Side-chain requirements of a nanobody against an XRE family regulator

The target is an XRE family transcriptional regulator from Bacillaceae, possibly a single domain of the full protein. The site comprises its leucine-rich N-terminal segment, the following helix, and a short helix end and loop further along the chain. The binder is a nanobody of 118 residues. All structures and binding effects described here come from computation rather than measurement.

Target sequence: MRELNLDDLLELADEEDKLLNKKLKISKIIYETMKERNLSMKKVADQIEGIGSANISRIVHGENYKINALLKVLELLDLELEVVSKKVEK

Starting binder sequence: QVQLQESGGGLVQAGGSLRLSCAASGTIDSLLVYGWYRQAPGKERELVAGIFPNGNTNYADSVKSRFTISRDNAKNTVYLQMNSLKPEDTAVYYCAAAHLYDPSDQYWGQGTQVTVSS

Here is the predicted structure of the unmutated complex.
């Protein structure tokens, strides 16, 4: 509420910066799942052939990464990506 | 834990420039989002600018094109370049940092005064 309002910092990534917002929604879930399971970036990368800790780091930091790397990480973490059509006018 | 120390504030005439620095020390997490806030007397604190771990930046409309936030990761320092300063920019400027995925994990500096005279 009033105290340190870092929601404002996150809201500066406004609707015109929608790419970052979408990446961070995905990256947050990945980060939280890794924390819950006590998995370091190295432990995750070691379980995925062709994926290094740098790939995991790019995903978690919201940097550019290849979609194949993301999908492999999601599969390892038992996460699913769903794409839905946006509704016109809502 | 992270400590933030601002510097670079002062008195400047309208139209002038100042560069604020925010030195971060302690255990610096690469997932911190940094921001500059300001608070004028009798007003609520307002967000001025932010910089994300991936380098993306955002600004409040009141300072767009005049202020620039940047970061030097090697020095663990965040900057706010303030150009074309106006009397209404007069405020105490605070550096803040928060974890990108856990906003309750956040830190604040003590602030630096910026005074813009007409």

Numbering is sequential along each chain and follows no antibody scheme. Mutations are always in the binder. Each variant is made from the running best, initially the starting design, and compared with it.

1. A97I and Y101E both alter CDR3. A97 has no stable contact with the target, whereas Y101 lies against target S27, K28, Y31 and V60 and hydrogen-bonds to the V60 backbone. With both applied, binding is predicted to be greatly reduced, and neither is kept. No reliable pose emerges. Replacing a well-engaged aromatic ring with a charged group is a plausible cause, but A97I may also contribute.

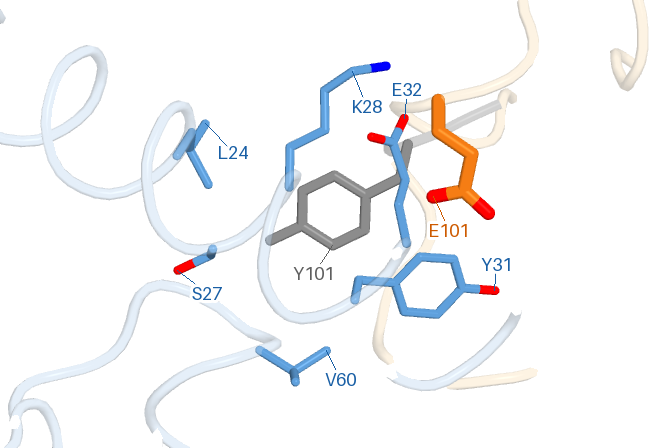
Y101E laid onto the earlier design's pose near target S27, K28, Y31 and V60, with the old side chain gray, the new one orange and target residues blue. These views use one predicted model apiece and draw its polar contacts as dashes; some don't hold up in repeat predictions, and the text doesn't count them.

2. S30G removes a CDR1 side chain that hydrogen-bonds to target H61. The predicted effect is to reduce binding, so serine stays. Glycine still bonds to H61 through its backbone, but binder N54 loses its packing against target G62. A backbone bond apparently does not replace the hydroxyl.

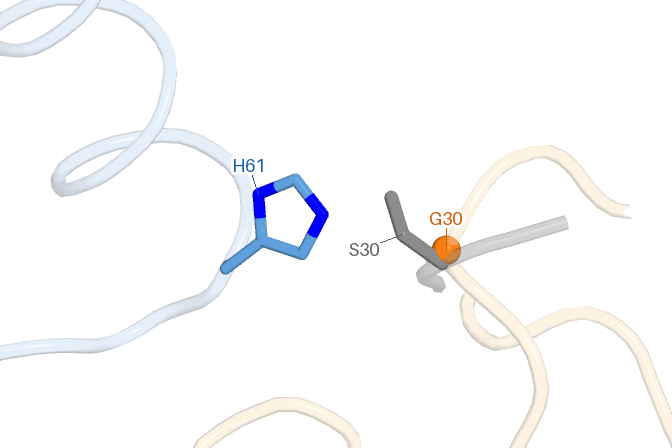
S30G beside target H61.

3. H99L replaces a CDR3 histidine that rests against target Y31. Applied to this binder, it is predicted to be highly detrimental and is discarded. The complex cannot be modelled with confidence. The flat, polar ring may suit the tyrosine or support the loop in a way that branched leucine cannot.

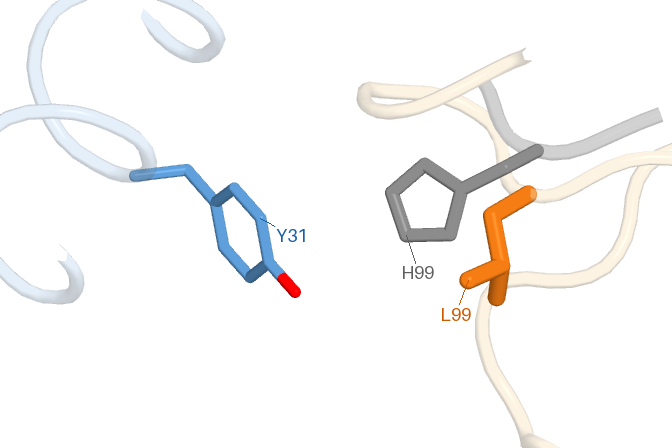
H99L beside target Y31.

4. S30A changes the serine that hydrogen-bonds to target H61. The variant loses predicted affinity and is not retained. Alanine only grazes H61. Since it differs from serine by just the hydroxyl, that group probably accounts for the difference.

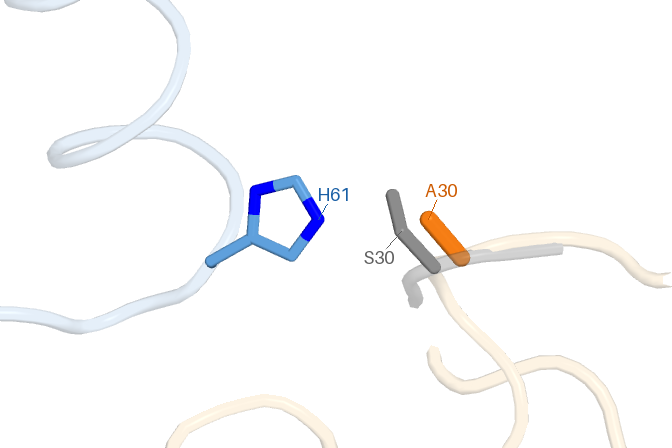
S30A beside target H61.

5. N58R in CDR2 is combined with D102N in CDR3. N58 touches target L12 and A13, while D102 has no persistent target contact. This variant is a stronger predicted binder and becomes the running best. R58 retains those contacts, reaches target L9, and hydrogen-bonds to N21 and the backbones of L9 and D17. Binder Y101 also gains a hydrogen bond to target S27. Arginine's reach and multiple donors seem suited to this turn between helices. N102 remains out of contact, although removing a negative charge could matter too.

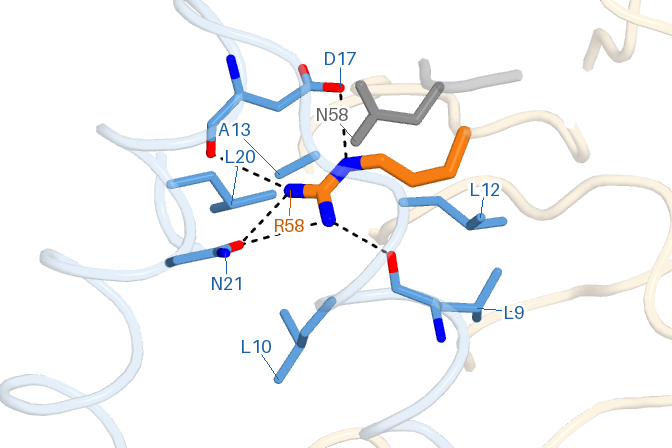
N58R among target L9, L12, A13, D17 and N21.

6. F52W and L100F enlarge two hydrophobic residues. F52 in CDR2 nestles among target L9, L10, L20 and L24, and L100 in CDR3 meets L6 and L24. Per the model, binding moves sharply downward, and both are dropped. No dependable pose is found. Both original residues touch L24, so the larger rings may crowd one region, but either mutation could be responsible.

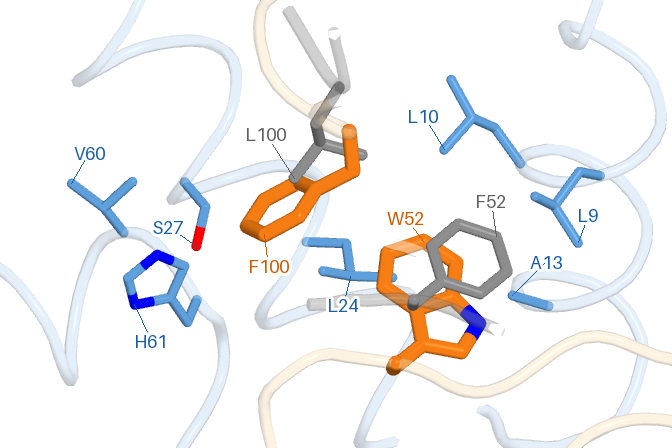
F52W and L100F near target L9, L10, L24 and V60.

7. S30Q lengthens the polar residue that touches and hydrogen-bonds to target H61. With it applied, predicted binding is much reduced, and it is set aside. Glutamine scarcely reaches H61. Binder N54 loses its packing with target G62 and E63, and binder Y101 its bond to target S27. Polarity alone seems insufficient when the polar group sits farther from the backbone.

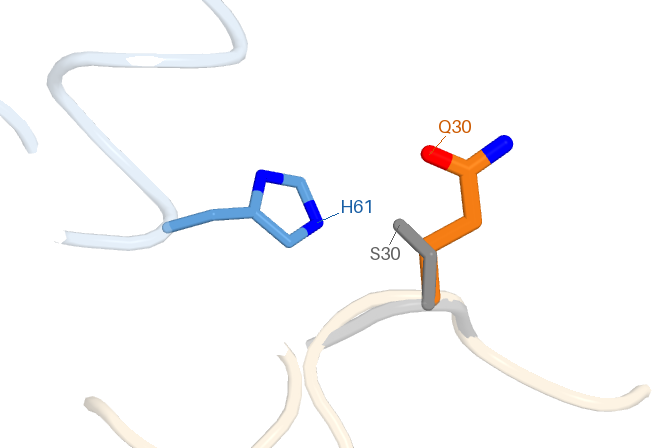
S30Q beside target H61.

8. R58Q replaces the arginine that contacts target L9, L12 and A13 and hydrogen-bonds to N21 and the L9 and D17 backbones. Its computed effect is to weaken binding, so arginine remains. Glutamine still touches L12 and A13 and bonds to D17 and the A13 backbone, but misses L9 and N21. The bond between binder Y101 and target S27 also disappears. This single change suggests that arginine's length or charge is useful in itself.

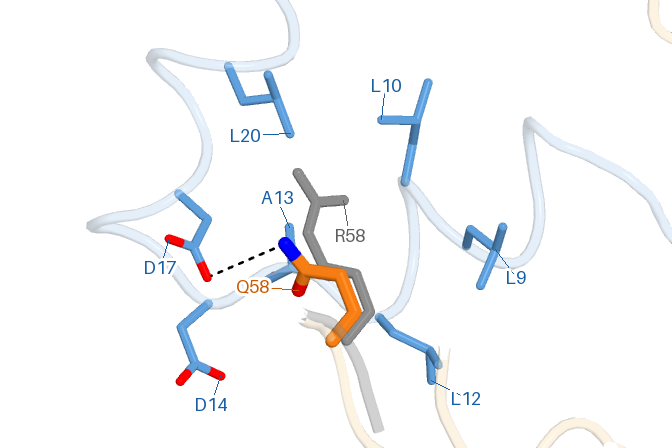
R58Q among target L9, L12, A13 and D17.

9. S30K puts a long, positive side chain in place of the serine bonded to target H61. It is predicted to be detrimental and is not adopted. Lysine makes only marginal contact with H61, and binder Y101 loses its bond to target S27. As with glutamine, the longer chain seems unable to reproduce serine's short-range geometry.

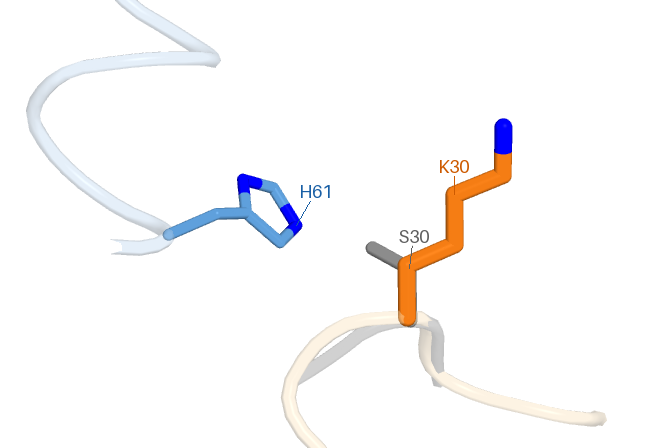
S30K beside target H61.

10. N56T in CDR2 accompanies A98V in CDR3. N56 lies against target L20, and A98 against target L4. The variant gains predicted affinity and becomes the running best. Both new residues keep the same partners. Binder R45 acquires a hydrogen bond to the target E3 backbone, while binder R58 loses its packing with target L9. The β-branched side chains may fit the leucines more snugly or steady their strands, but their contributions cannot be separated.

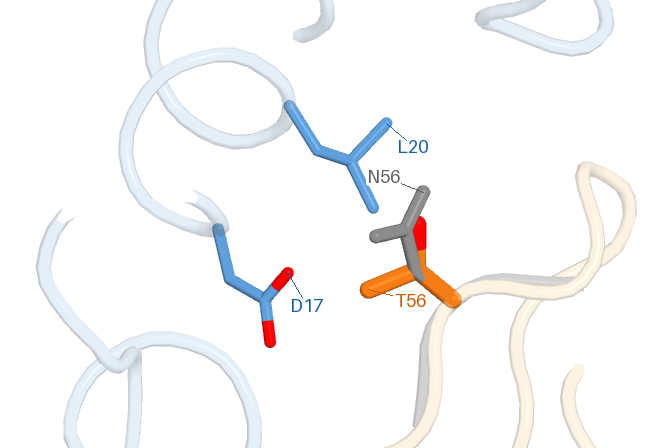
N56T near target D17 and L20.

11. P53G and N54H alter adjacent CDR2 residues. P53 brushes target H61, while N54 contacts L20, G62 and E63 and hydrogen-bonds to the G62 backbone. This variant is a much weaker predicted binder and is discarded. G53 has no lasting contact, and H54 leaves G62, bonding to the H61 backbone instead. Binder F52 loses target L24, and binder Y101 its bond to target S27. Added flexibility, a bulkier ring, or both may unsettle the loop.

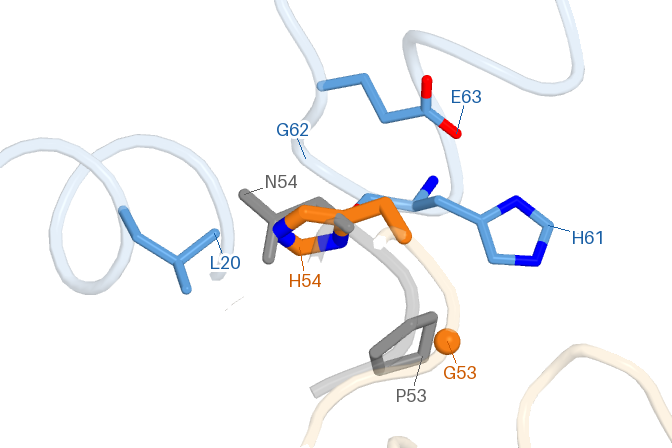
N54H and P53G near target L20, H61, G62 and E63.

12. F52V is paired with Y101F. F52 sits among target L9, L10, L20 and L24, while Y101 contacts S27, K28, Y31 and V60, bonding to S27 and the V60 backbone. Modelled binding moves far downward, and neither is carried forward. The pose shifts, leaving V52 against target L12 alone. F101 still meets S27, K28 and Y31 but loses V60 and its hydrogen bonds. An underfilled leucine cluster and the missing hydroxyl are both plausible causes.

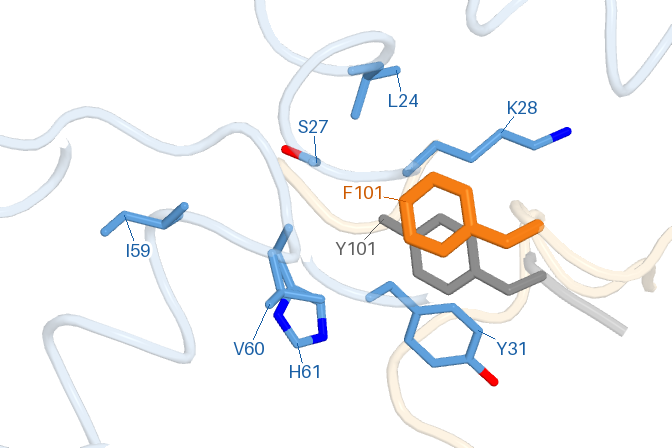
Y101F near target S27, K28, Y31 and V60.

13. P53G is combined with Y101R. P53 lightly touches target H61, and Y101 is lodged among S27, K28, Y31 and V60. With these applied, binding is expected to be greatly reduced, and the running best stands. No trustworthy pose results. Arginine lacks the aromatic ring and would bring positive charge near target K28, although a looser CDR2 could also be responsible.

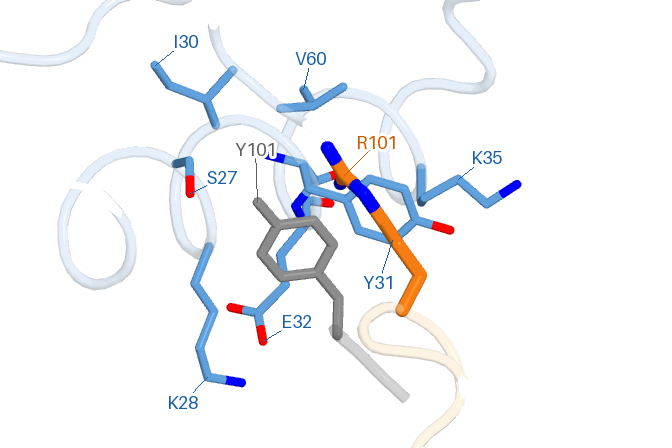
Y101R laid onto the earlier design's pose near target S27, K28, Y31 and V60.

14. G35L adds a side chain at the end of CDR1, where glycine makes no stable target contact. The predicted effect is to improve binding, and the variant becomes the running best. L35 packs against target L4 and L9. Binder R58 regains packing with L9 but loses its bond to that backbone, and binder A96 and Q106 lose touch with target L4 and E3, respectively. Leucine probably fills a hydrophobic gap, outweighing those losses.

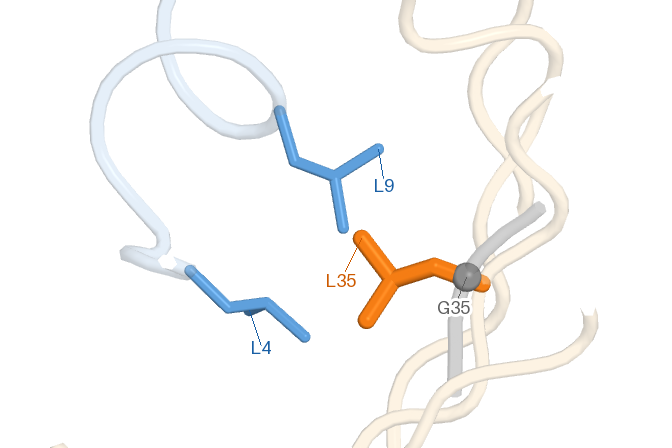
G35L beside target L4 and L9.

15. Y101L replaces the tyrosine that contacts target S27, K28, Y31 and V60 and bonds to S27 and the V60 backbone. It is predicted to be strongly detrimental and is rejected. Leucine still touches S27, K28 and Y31, and its backbone bonds to K28, but V60 and the original hydrogen bonds are lost. Binder N54 and V98 also lose packing with target G62 and L6, respectively. Hydrophobicity alone apparently cannot substitute for tyrosine's ring and hydroxyl.

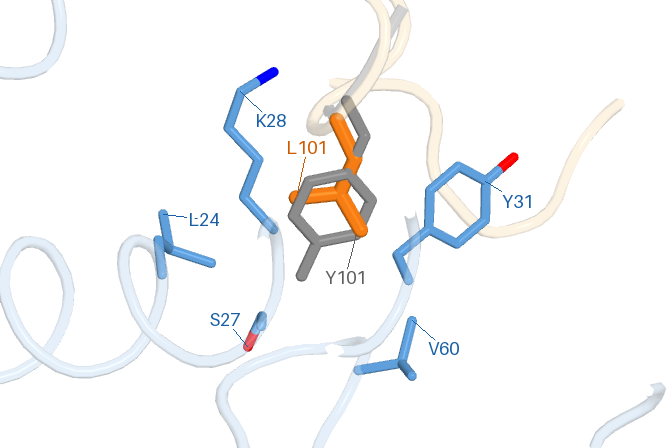
Y101L near target S27, K28, Y31 and V60.

16. S30P comes with the reversion L35G. S30 hydrogen-bonds to target H61, and L35 contacts target L4 and L9. The variant loses much of its predicted affinity, so S30 and L35 stay. Proline merely skims H61, and glycine loses both leucines. Each change removes an interaction that single mutations suggest is useful, so both probably contribute.

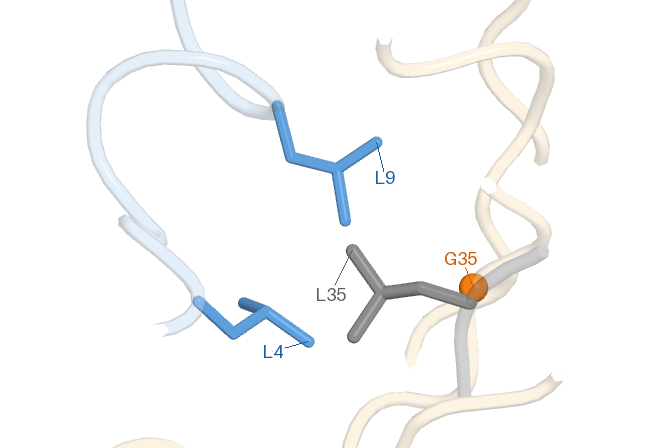
L35G beside target L4 and L9.

17. T56I is combined with Y101F. T56 rests against target L20, and Y101 contacts S27, K28, Y31 and V60, bonding to S27 and the V60 backbone. This variant is a weaker predicted binder and is not kept. I56 still meets L20, while F101 retains S27, K28 and Y31 but loses V60 and the hydrogen bonds. The absent hydroxyl is the likelier explanation, though an effect of T56I cannot be excluded.

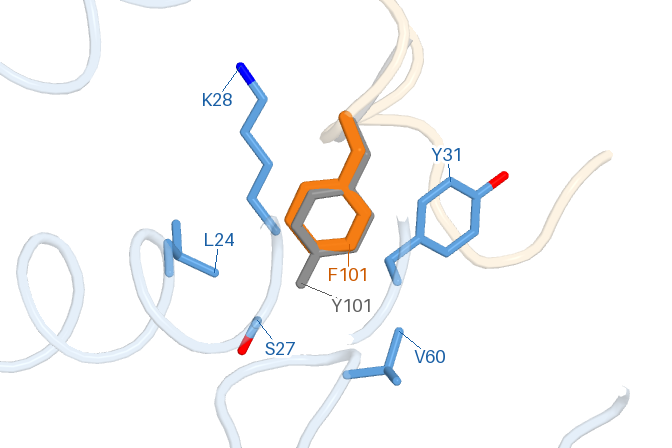
Y101F near target S27, K28, Y31 and V60.

The best design overall is variant 14, carrying G35L, N56T, N58R, A98V and D102N. Its predicted binding is far better than that of the starting design, and its interface is modelled with confidence.

Final binder sequence: QVQLQESGGGLVQAGGSLRLSCAASGTIDSLLVYLWYRQAPGKERELVAGIFPNGTTRYADSVKSRFTISRDNAKNTVYLQMNSLKPEDTAVYYCAAVHLYNPSDQYWGQGTQVTVSS

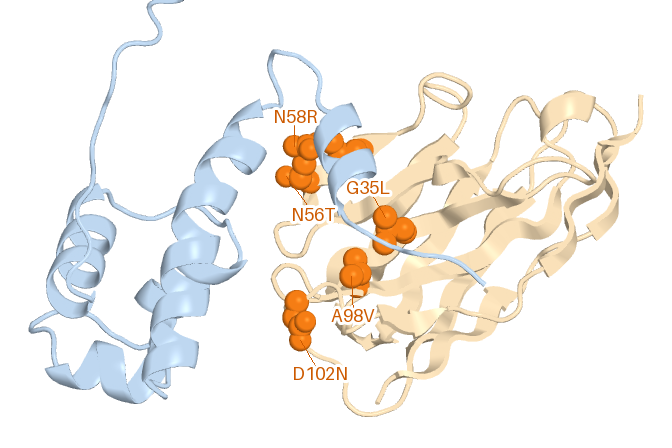
The final complex, with the target pale blue, the binder pale orange and side chains that differ from the start shown as orange spheres.

The predictions favor close hydrophobic coverage of the target's leucines. Binder L35 and V98 meet target L4, L35 and L47 meet L9, and F52 occupies the cluster of L9, L10, L20 and L24, with T56 and L100 alongside. Leucine is preferred to glycine at binder position 35. Variants that enlarge or shrink F52 fare poorly, although each carries a second mutation.

Around this core, the predictions favor precisely placed polar groups. Binder position 30 prefers serine, with its short hydroxyl reaching target H61, over smaller or longer residues. Position 58 prefers arginine, which in the final model bonds to target N21 and the L10 and D17 backbones and forms a salt bridge with D17. Position 101 prefers tyrosine, whose ring lies along the target helix and whose hydroxyl probably supplies the bonds to S27 and the V60 backbone. H99 is best kept against target Y31, as is the P53–N54 turn beside target H61 to E63. The changes to avoid, by these predictions, are those that trade away these hydrogen bonds, exchange the rings at 99 or 101 for leucine, or disturb the fit among the target's leucines.